# Fitting a nanobody to a helix-turn-helix protein

A site that mixes helices with loops poses a double chemical problem: a binder has to cover exposed hydrophobic side chains while satisfying the charges and backbone groups around them. Here that site belonged to a DNA-binding helix-turn-helix protein from Peptacetobacter hiranonis, possibly a single domain of it, and the binder was a 125-residue nanobody. All structures and outcomes below were computed, and none was tested experimentally.

Target sequence: MEVQILKNEKLKRLRLRNGFTQESLANKANMKPSTYVKKENGITKFTVEEAFIISQILGCRIEDIFLNTKQPNGYKKEGN

Starting nanobody: QVQLVESGGGLVQAGGSLRLSCAASGRTFSTSLTGWFRQAPGKEREFVAAIILSSGTTYYADSVKGRFTISRDNAKNTVYLQMNSLKPEDTAVYYCAAFAESESDDDYNPIIVYWGQGTQVTVSS

A model of the two together, with the target as the first chain:
């Protein structure tokens, strides 16, 4: 039986576009590389603080990478 | 659900000060981040300051370091942004945002964001 692992494909693409390995991004975010790898691969969840720091490093909005797509948010109701 | 209400915006001369407040109601949070973001006409929304509510750790954009201070009153579920030495470049709509971890176990993107309606800050020269 194979466990389906939910991966963050957008985070991976943005990381690669910004020239980071998993190790180099983890180090910059003050995370162990092994912890970062598990979280990018969906094995464990990012905390809000981790997600915020990573978004700042990548120059992206946290909601563009880490939003729960099933949850509404306020800025979307304004037609943006 | 979380509702955020900003207050404290207004018109001020350069060099002046304002204090913004962001009051949260509804389900609140011990491990989340609350922050301030701003958007000037024709520009993208940008980060200003954030505080981790459980630890008190703060983060600031370089453009506001030394002039702005973010703080929290946990008893009031309110986050403040003290803005000193204001410049015309600080003119924007300031939004409060709260970031929370989703309660769902079935989503690999577990972050929920709530935005306030925004408060206008105008700094005249």
């Amino acid at each position: 039986m194979e466990v389906q692992i939910l991966k963050n494909e957008k985070l991976k693409r943005l990381r690669l576009r910004n020239g980071f390995t998993q190790e180099s991004l983890a180090n910059k975010a003050n995370m162990k590389p092994s912890t970062y790898v598990k979280k990018e691969n969906g094995i464990t969840k990012f905390t809000v603080e981790e997600a915020f720091i990573i978004s700042q490093i990548l120059g992206c909005r946290i909601e563009d990478i880490f939003l729960n797509t099933k949850q509404p948010n306020g800025y979307k109701k304004e037609g943006n | 659900q979380v509702q955020l209400v900003e207050s404290g915006g207004g018109l001020v001369q350069a060099g002046g000060s304002l204090r913004l407040s962001c009051a949260a109601s509804g389900r609140t949070f011990s491990t989340s981040l609350t922050g301030w973001f701003r958007q000037a006409p024709g520009k993208e929304r940008e980060f200003v300051a954030a505080i981790i509510l459980s630890s008190g750790t703060t983060y600031y954009a370089d453009s506001v370091k030394g002039r702005f201070t973010i703080s929290r009153d946990n008893a009031k579920n309110t986050v403040y942004l003290q803005m000193n030495s204001l410049k015309p470049e600080d003119t924007a709509v300031y939004y409060c945002a709260a970031f929370a971890e989703s309660e769902s176990d079935d989503d690999y993107n577990p972050i929920i964001v709530y935005w306030g309606q925004g408060t206008q800050v105008t700094v005249s020269s």

Numbering runs sequentially along each chain and follows no antibody scheme. In the starting model, binder L33, F47, A50 and Y59 gathered around target F52, while CDR3 reached from target V48 and I62 to the loop following F66. A script chose the edits, and each round was compared with the best design so far, called the reference.

## CDR3 along the target's loops

The first round, T31I/F99L/N109G, ranked lower than the start. Position 31 in CDR1 stayed clear of the target, and L99 in CDR3 still reached target V48 and I62. G109, however, gave up the asparagine's contacts with target F66 and L67 and only grazed T69. The nanobody moved, and binder I111 lost its backbone hydrogen bond to target N68. No single edit could be blamed, and the start remained the reference.

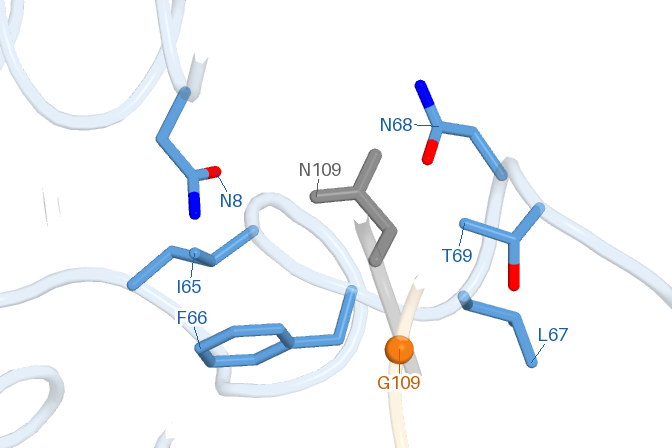
N109G near target F66, L67, N68 and T69, with the old side chain gray, the new one orange and target residues blue. Each close-up shows one of several predicted models, with close polar atoms joined by dashes; the text counts only contacts that most of the models share.

Y108D/N109G/P110G, all in CDR3, was favored by the calculation and became the reference. Y108 had rested against target L6; the aspartate instead lay against target N68 and hydrogen-bonded to T69, including its backbone. The glycines touched the target only lightly, giving up close contacts with its F66, L67 and K45, while binder D106 gained a backbone hydrogen bond to target K70. A more flexible loop may have placed its polar groups better, although the edits were never separated.

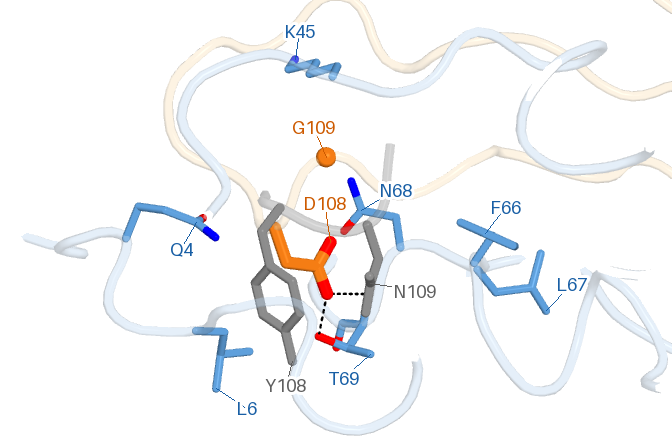
Y108D and N109G near target L6, K45 and F66 to T69.

Next came I52A/S102K/E103Q, which was expected to hurt and was dropped. Shortening CDR2 residue 52 nearly removed its contact with target E49. In CDR3, S102 had brushed target K45 and N68, whereas the lysine put a positive charge near target K70, a plausible source of repulsion. Position 103 had no lasting contact in either form. The binder shifted, and its L33 came away from target V48.

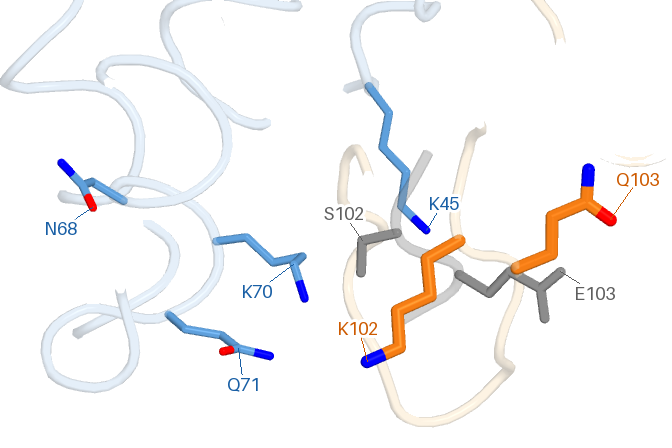
S102K and E103Q with target K45, N68, K70 and Q71.

The calculation strongly disfavored S102Q/D105W/I111D, and the reference stood. No reliable arrangement of the complex emerged, so only the old contacts offered clues. In CDR3, S102 and D105 had contributed little directly, but I111 had nestled against target V48 and F66 while its backbone paired with F66 and N68. Putting a carboxylate in that hydrophobic spot was the likeliest cost.

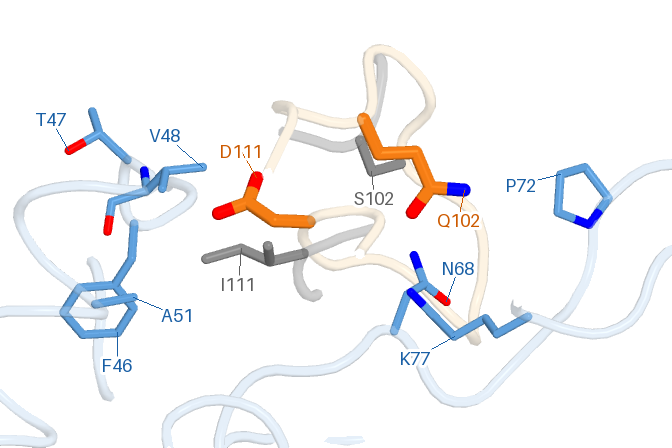
I111D and S102Q, overlaid on the reference pose, near target V48, A51 and N68.

Y59D/S102N/D107L also ranked far lower and was discarded, with the binder's placement left uncertain. Y59 in CDR2 had hydrogen-bonded to target E49 and covered F52 and I53; aspartate would cover less and bring like charges together. D107 in CDR3 had formed a salt bridge with target K45 and a hydrogen bond to N68, which a leucine side chain cannot supply. Either loss might have sufficed, whatever S102N did.

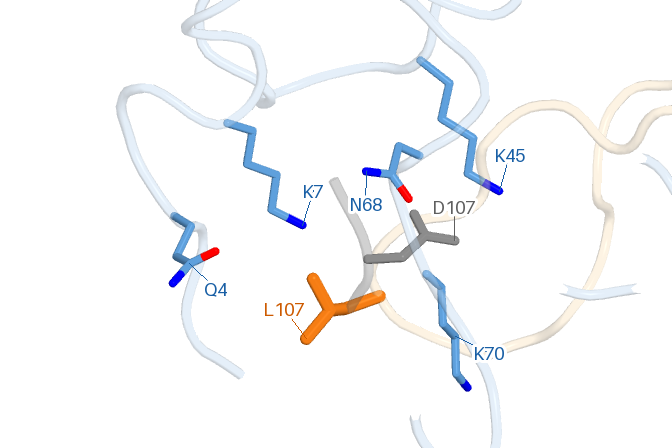
D107L with target K45, N68 and K70.

S32L/D105E/G110K was predicted to impair binding severely and was not kept. Again there was no dependable complex to inspect. S32 in CDR1 had sat against target V48, G110 had skimmed target F66 to N68, and D105 had lacked a regular partner. Larger side chains at the close-fitting positions could have crowded the interface.

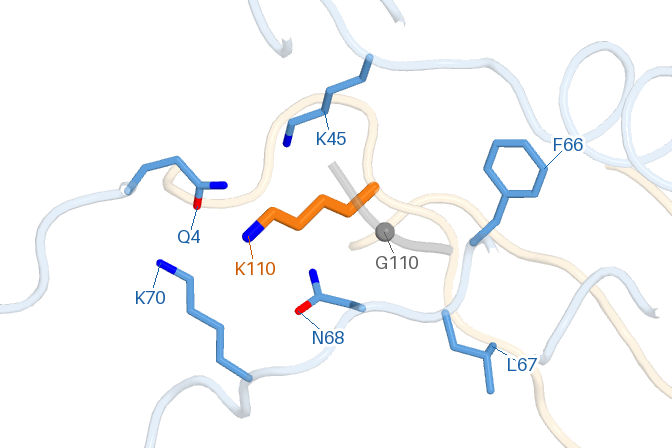
G110K, overlaid on the reference pose, near target F66, L67, N68 and K70.

## CDR2 against the target's helix

On its own, Y59N ranked far below the reference and was set aside. The asparagine touched target F52 and Q56 but lost the tyrosine's hydrogen bond to E49 and its contact with I53. Hydrogen bonds from CDR3 to target F66, T69 and K70 vanished too. Tyrosine seemed to suit this helix because its ring covers hydrophobic surface while its hydroxyl can reach the carboxylate.

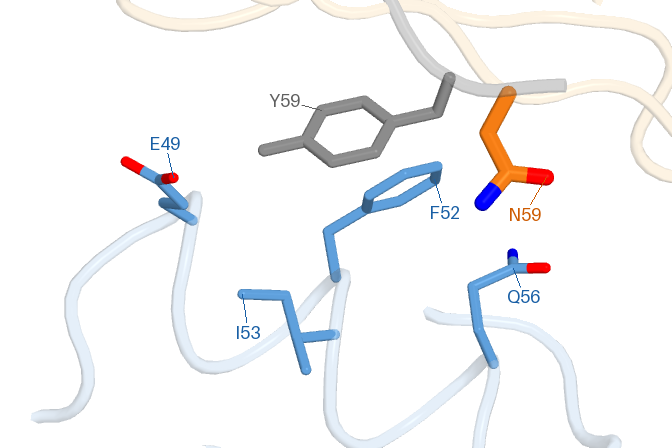
Y59N with target E49, F52, I53 and Q56.

I52H was disfavored too, though less heavily, and the reference held. Histidine lay against target E49 as isoleucine had, without forming a hydrogen bond. Meanwhile binder S32 lost contact with target V48, and binder A50 with target F52. The rigid, polar ring may have unsettled the fit of its neighbors.

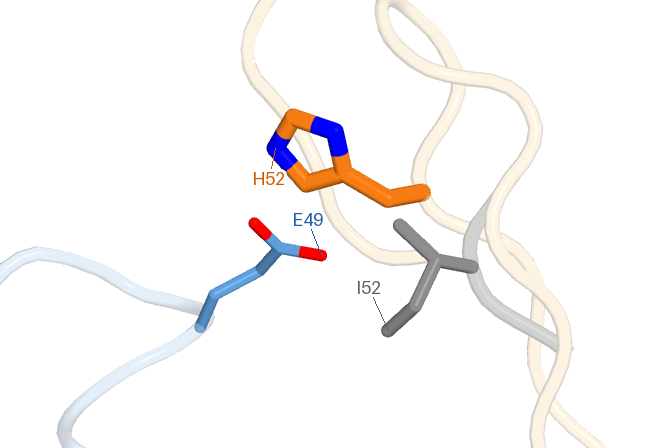
I52H beside target E49.

## The ends of CDR3 and the hydrophobic patch

Y114N, at the end of CDR3, was expected to help and was carried forward. Neither residue made a persistent contact with the target, and the hydrogen bonds from binder D106 to target K70 and from binder D108 to target T69 actually disappeared. The contacts did not explain this gain.

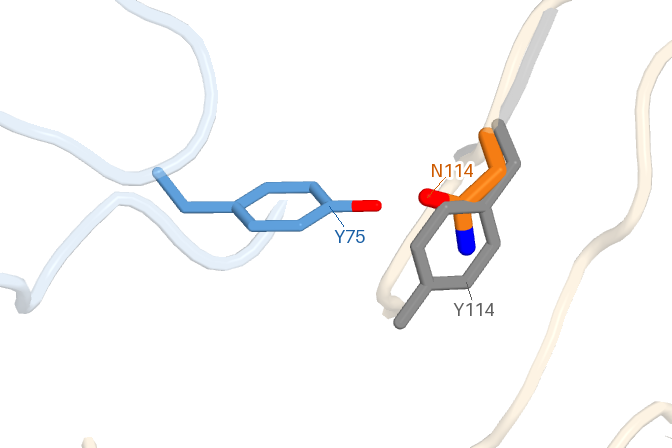
Y114N near target Y75.

F99L, now tested alone, was strongly disfavored and left behind. Phenylalanine had spanned target V48 and I62, whereas leucine reached only V48. Leucine had touched both in the first round's lower-ranking variant, so the missing contact may not be the whole story. The larger, flat ring probably filled this space better.

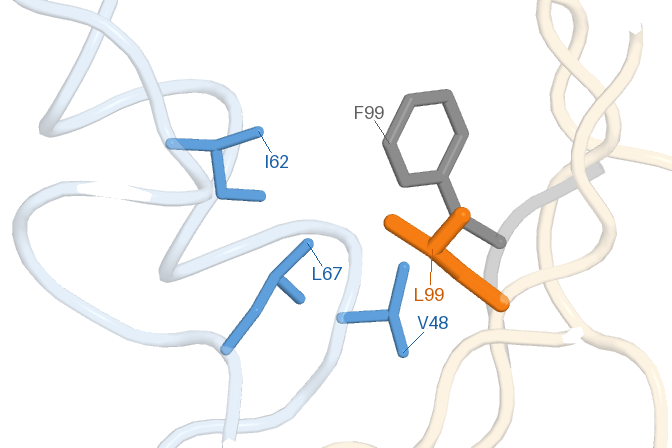
F99L with target V48, I62 and L67.

The reference also outlasted F99W/S104A/I111P, which ranked far lower and gave no trustworthy model of the complex. Proline lacks the amide hydrogen needed for the full backbone pairing that I111 had made with target F66 and N68. Tryptophan may have been too large for the space beside target V48 and I62. Binder S104 had bonded to target K45 through its backbone, which alanine could in principle still do.

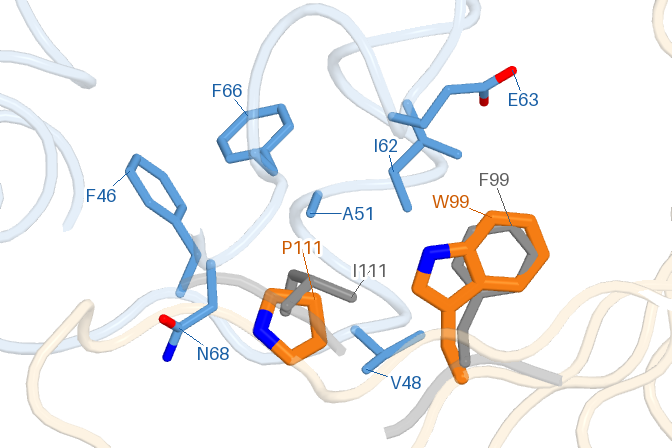
I111P and F99W, overlaid on the reference pose, near target V48, I62, F66 and N68.

I52M/I112L/V113M was predicted to improve binding and became the reference. M52 kept the contact with target E49, and residue 112 in CDR3 exchanged target Y75 for N68 and Q71. Where V113 had touched only target L67, methionine extended across I62, E63, F66 and L67, and its backbone hydrogen-bonded to Q71. The bonds from binder D106 to target K70 and from binder D108 to the target's T69 backbone returned. Methionine's reach at 113 offered an appealing explanation, but no variant isolated it.

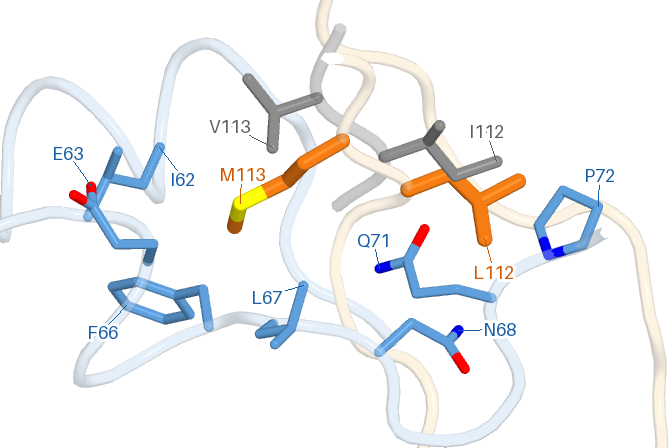
V113M and I112L with target I62, E63, F66, L67, N68 and Q71.

With F29Y/F99N/D107E the ranking fell steeply, and all three edits were dropped. The binder could not be placed with confidence. F29 in CDR1 had been off the interface, but N99 replaced the ring against target V48 and I62 with a small polar amide. E107 kept the charge, yet its extra length might have spoiled the aspartate's fit to target K45 and N68.

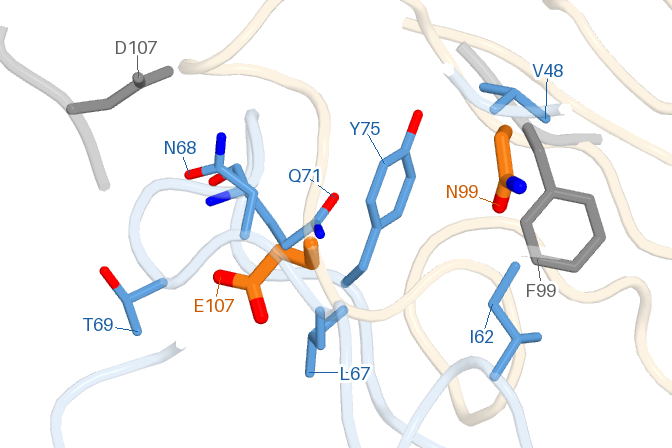
D107E and F99N, overlaid on the reference pose, near target V48, I62, N68 and T69.

## Around the target's N68 and K70

The single edit L112K was expected to hurt considerably and was not adopted. Leucine had rested against target N68 and Q71; lysine scarcely met N68. The nanobody repositioned, losing hydrogen bonds to target K45, K70 and N68 from binder S102, D106 and D107 respectively, although D106 found K45 instead. Lost packing and added positive charge in a lysine-bearing region were both plausible causes.

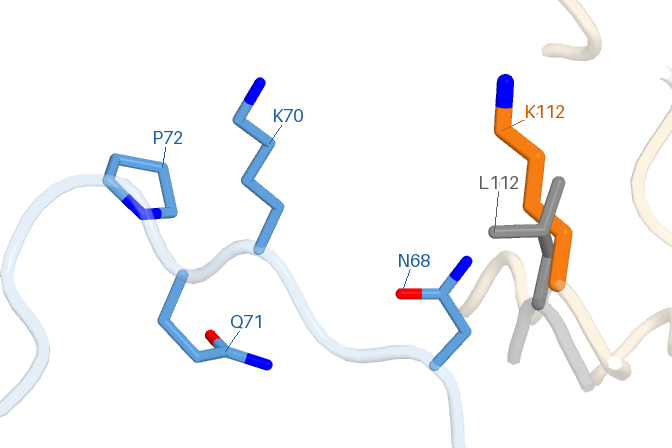
L112K with target N68, K70, Q71 and P72.

M52H/Y59V/L112Y ranked far lower, leaving the reference unchanged and yielding no credible binding geometry. Histidine at 52, beside target E49, had already been disfavored alone, and valine could not reproduce Y59's hydrogen bond to that glutamate. With those liabilities present, the round said little about tyrosine in leucine's place against target N68 and Q71.

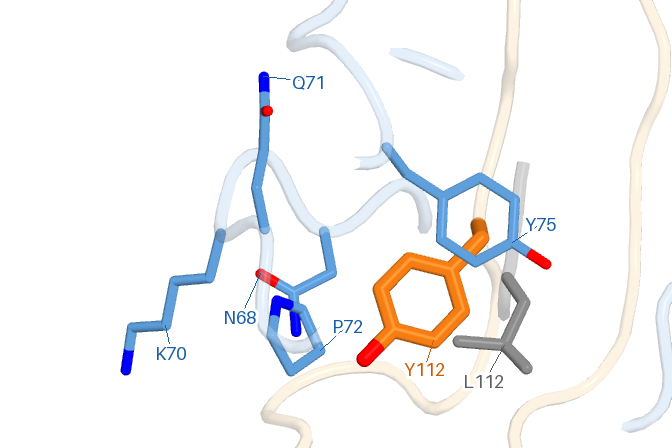
L112Y near target N68, Q71 and Y75.

G110E was heavily disfavored by the calculation and discarded. The glycine's backbone had by now been hydrogen-bonding to target N68. Glutamate lay against target K70 instead, without a salt bridge, and the binder moved. Its D106 and D107 lost their hold on K70, and D107 its bond to N68. Together with the earlier variant containing G110K, this suggested that a long side chain of either charge fitted poorly here.

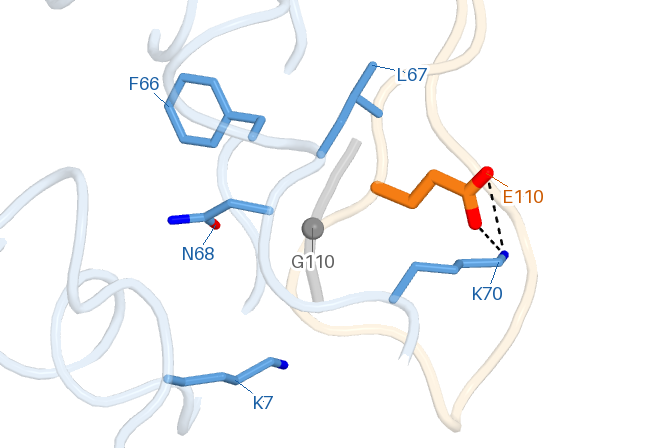
G110E with target F66, L67, N68 and K70.

## The whole interface

The best design carried I52M/Y108D/N109G/P110G/I112L/V113M/Y114N. It ranked far higher than the start, with moderate confidence in the modelled interface. In this model, binder N114 hydrogen-bonded to target Y75, and framework R45 formed a salt bridge with target E63 while lying near the like-charged R61.

Final nanobody: QVQLVESGGGLVQAGGSLRLSCAASGRTFSTSLTGWFRQAPGKEREFVAAIMLSSGTTYYADSVKGRFTISRDNAKNTVYLQMNSLKPEDTAVYYCAAFAESESDDDDGGILMNWGQGTQVTVSS

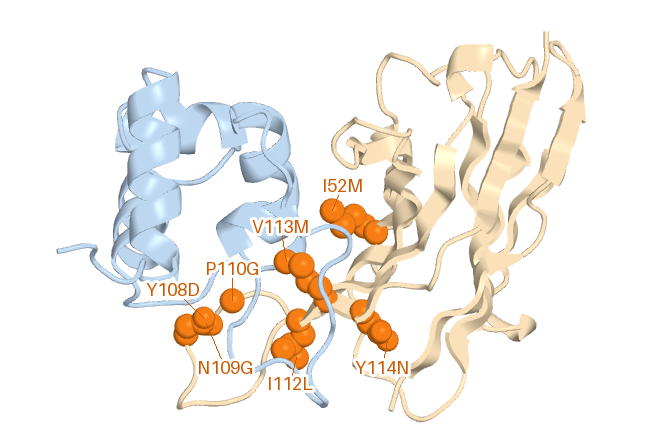
The final complex, with the target pale blue, the binder pale orange and side chains that differ from the start as orange spheres.

The predictions favored close hydrophobic cover for target V48, F52, I62 and F66. Single edits gave the firmest support to phenylalanine at binder position 99 and tyrosine at 59, where the hydroxyl could also serve target E49. Binder I111 combined packing with backbone pairing, and a long, flexible methionine at 113 and an aliphatic residue at 52 completed the cover, though these rested more on grouped edits.

Along the target's loops, the calculations favored leucine at binder position 112, glycine at 110 and asparagine at 114. The best model also used aspartates at 107 and 108 to engage target K45, N68 and T69. Changes to avoid, on these predictions, were smaller side chains at 59 or 99, histidine at 52, lysine at 112 and long side chains at 110. More tentatively, they argued against positive charge near target K70 and against aspartate or proline at binder position 111.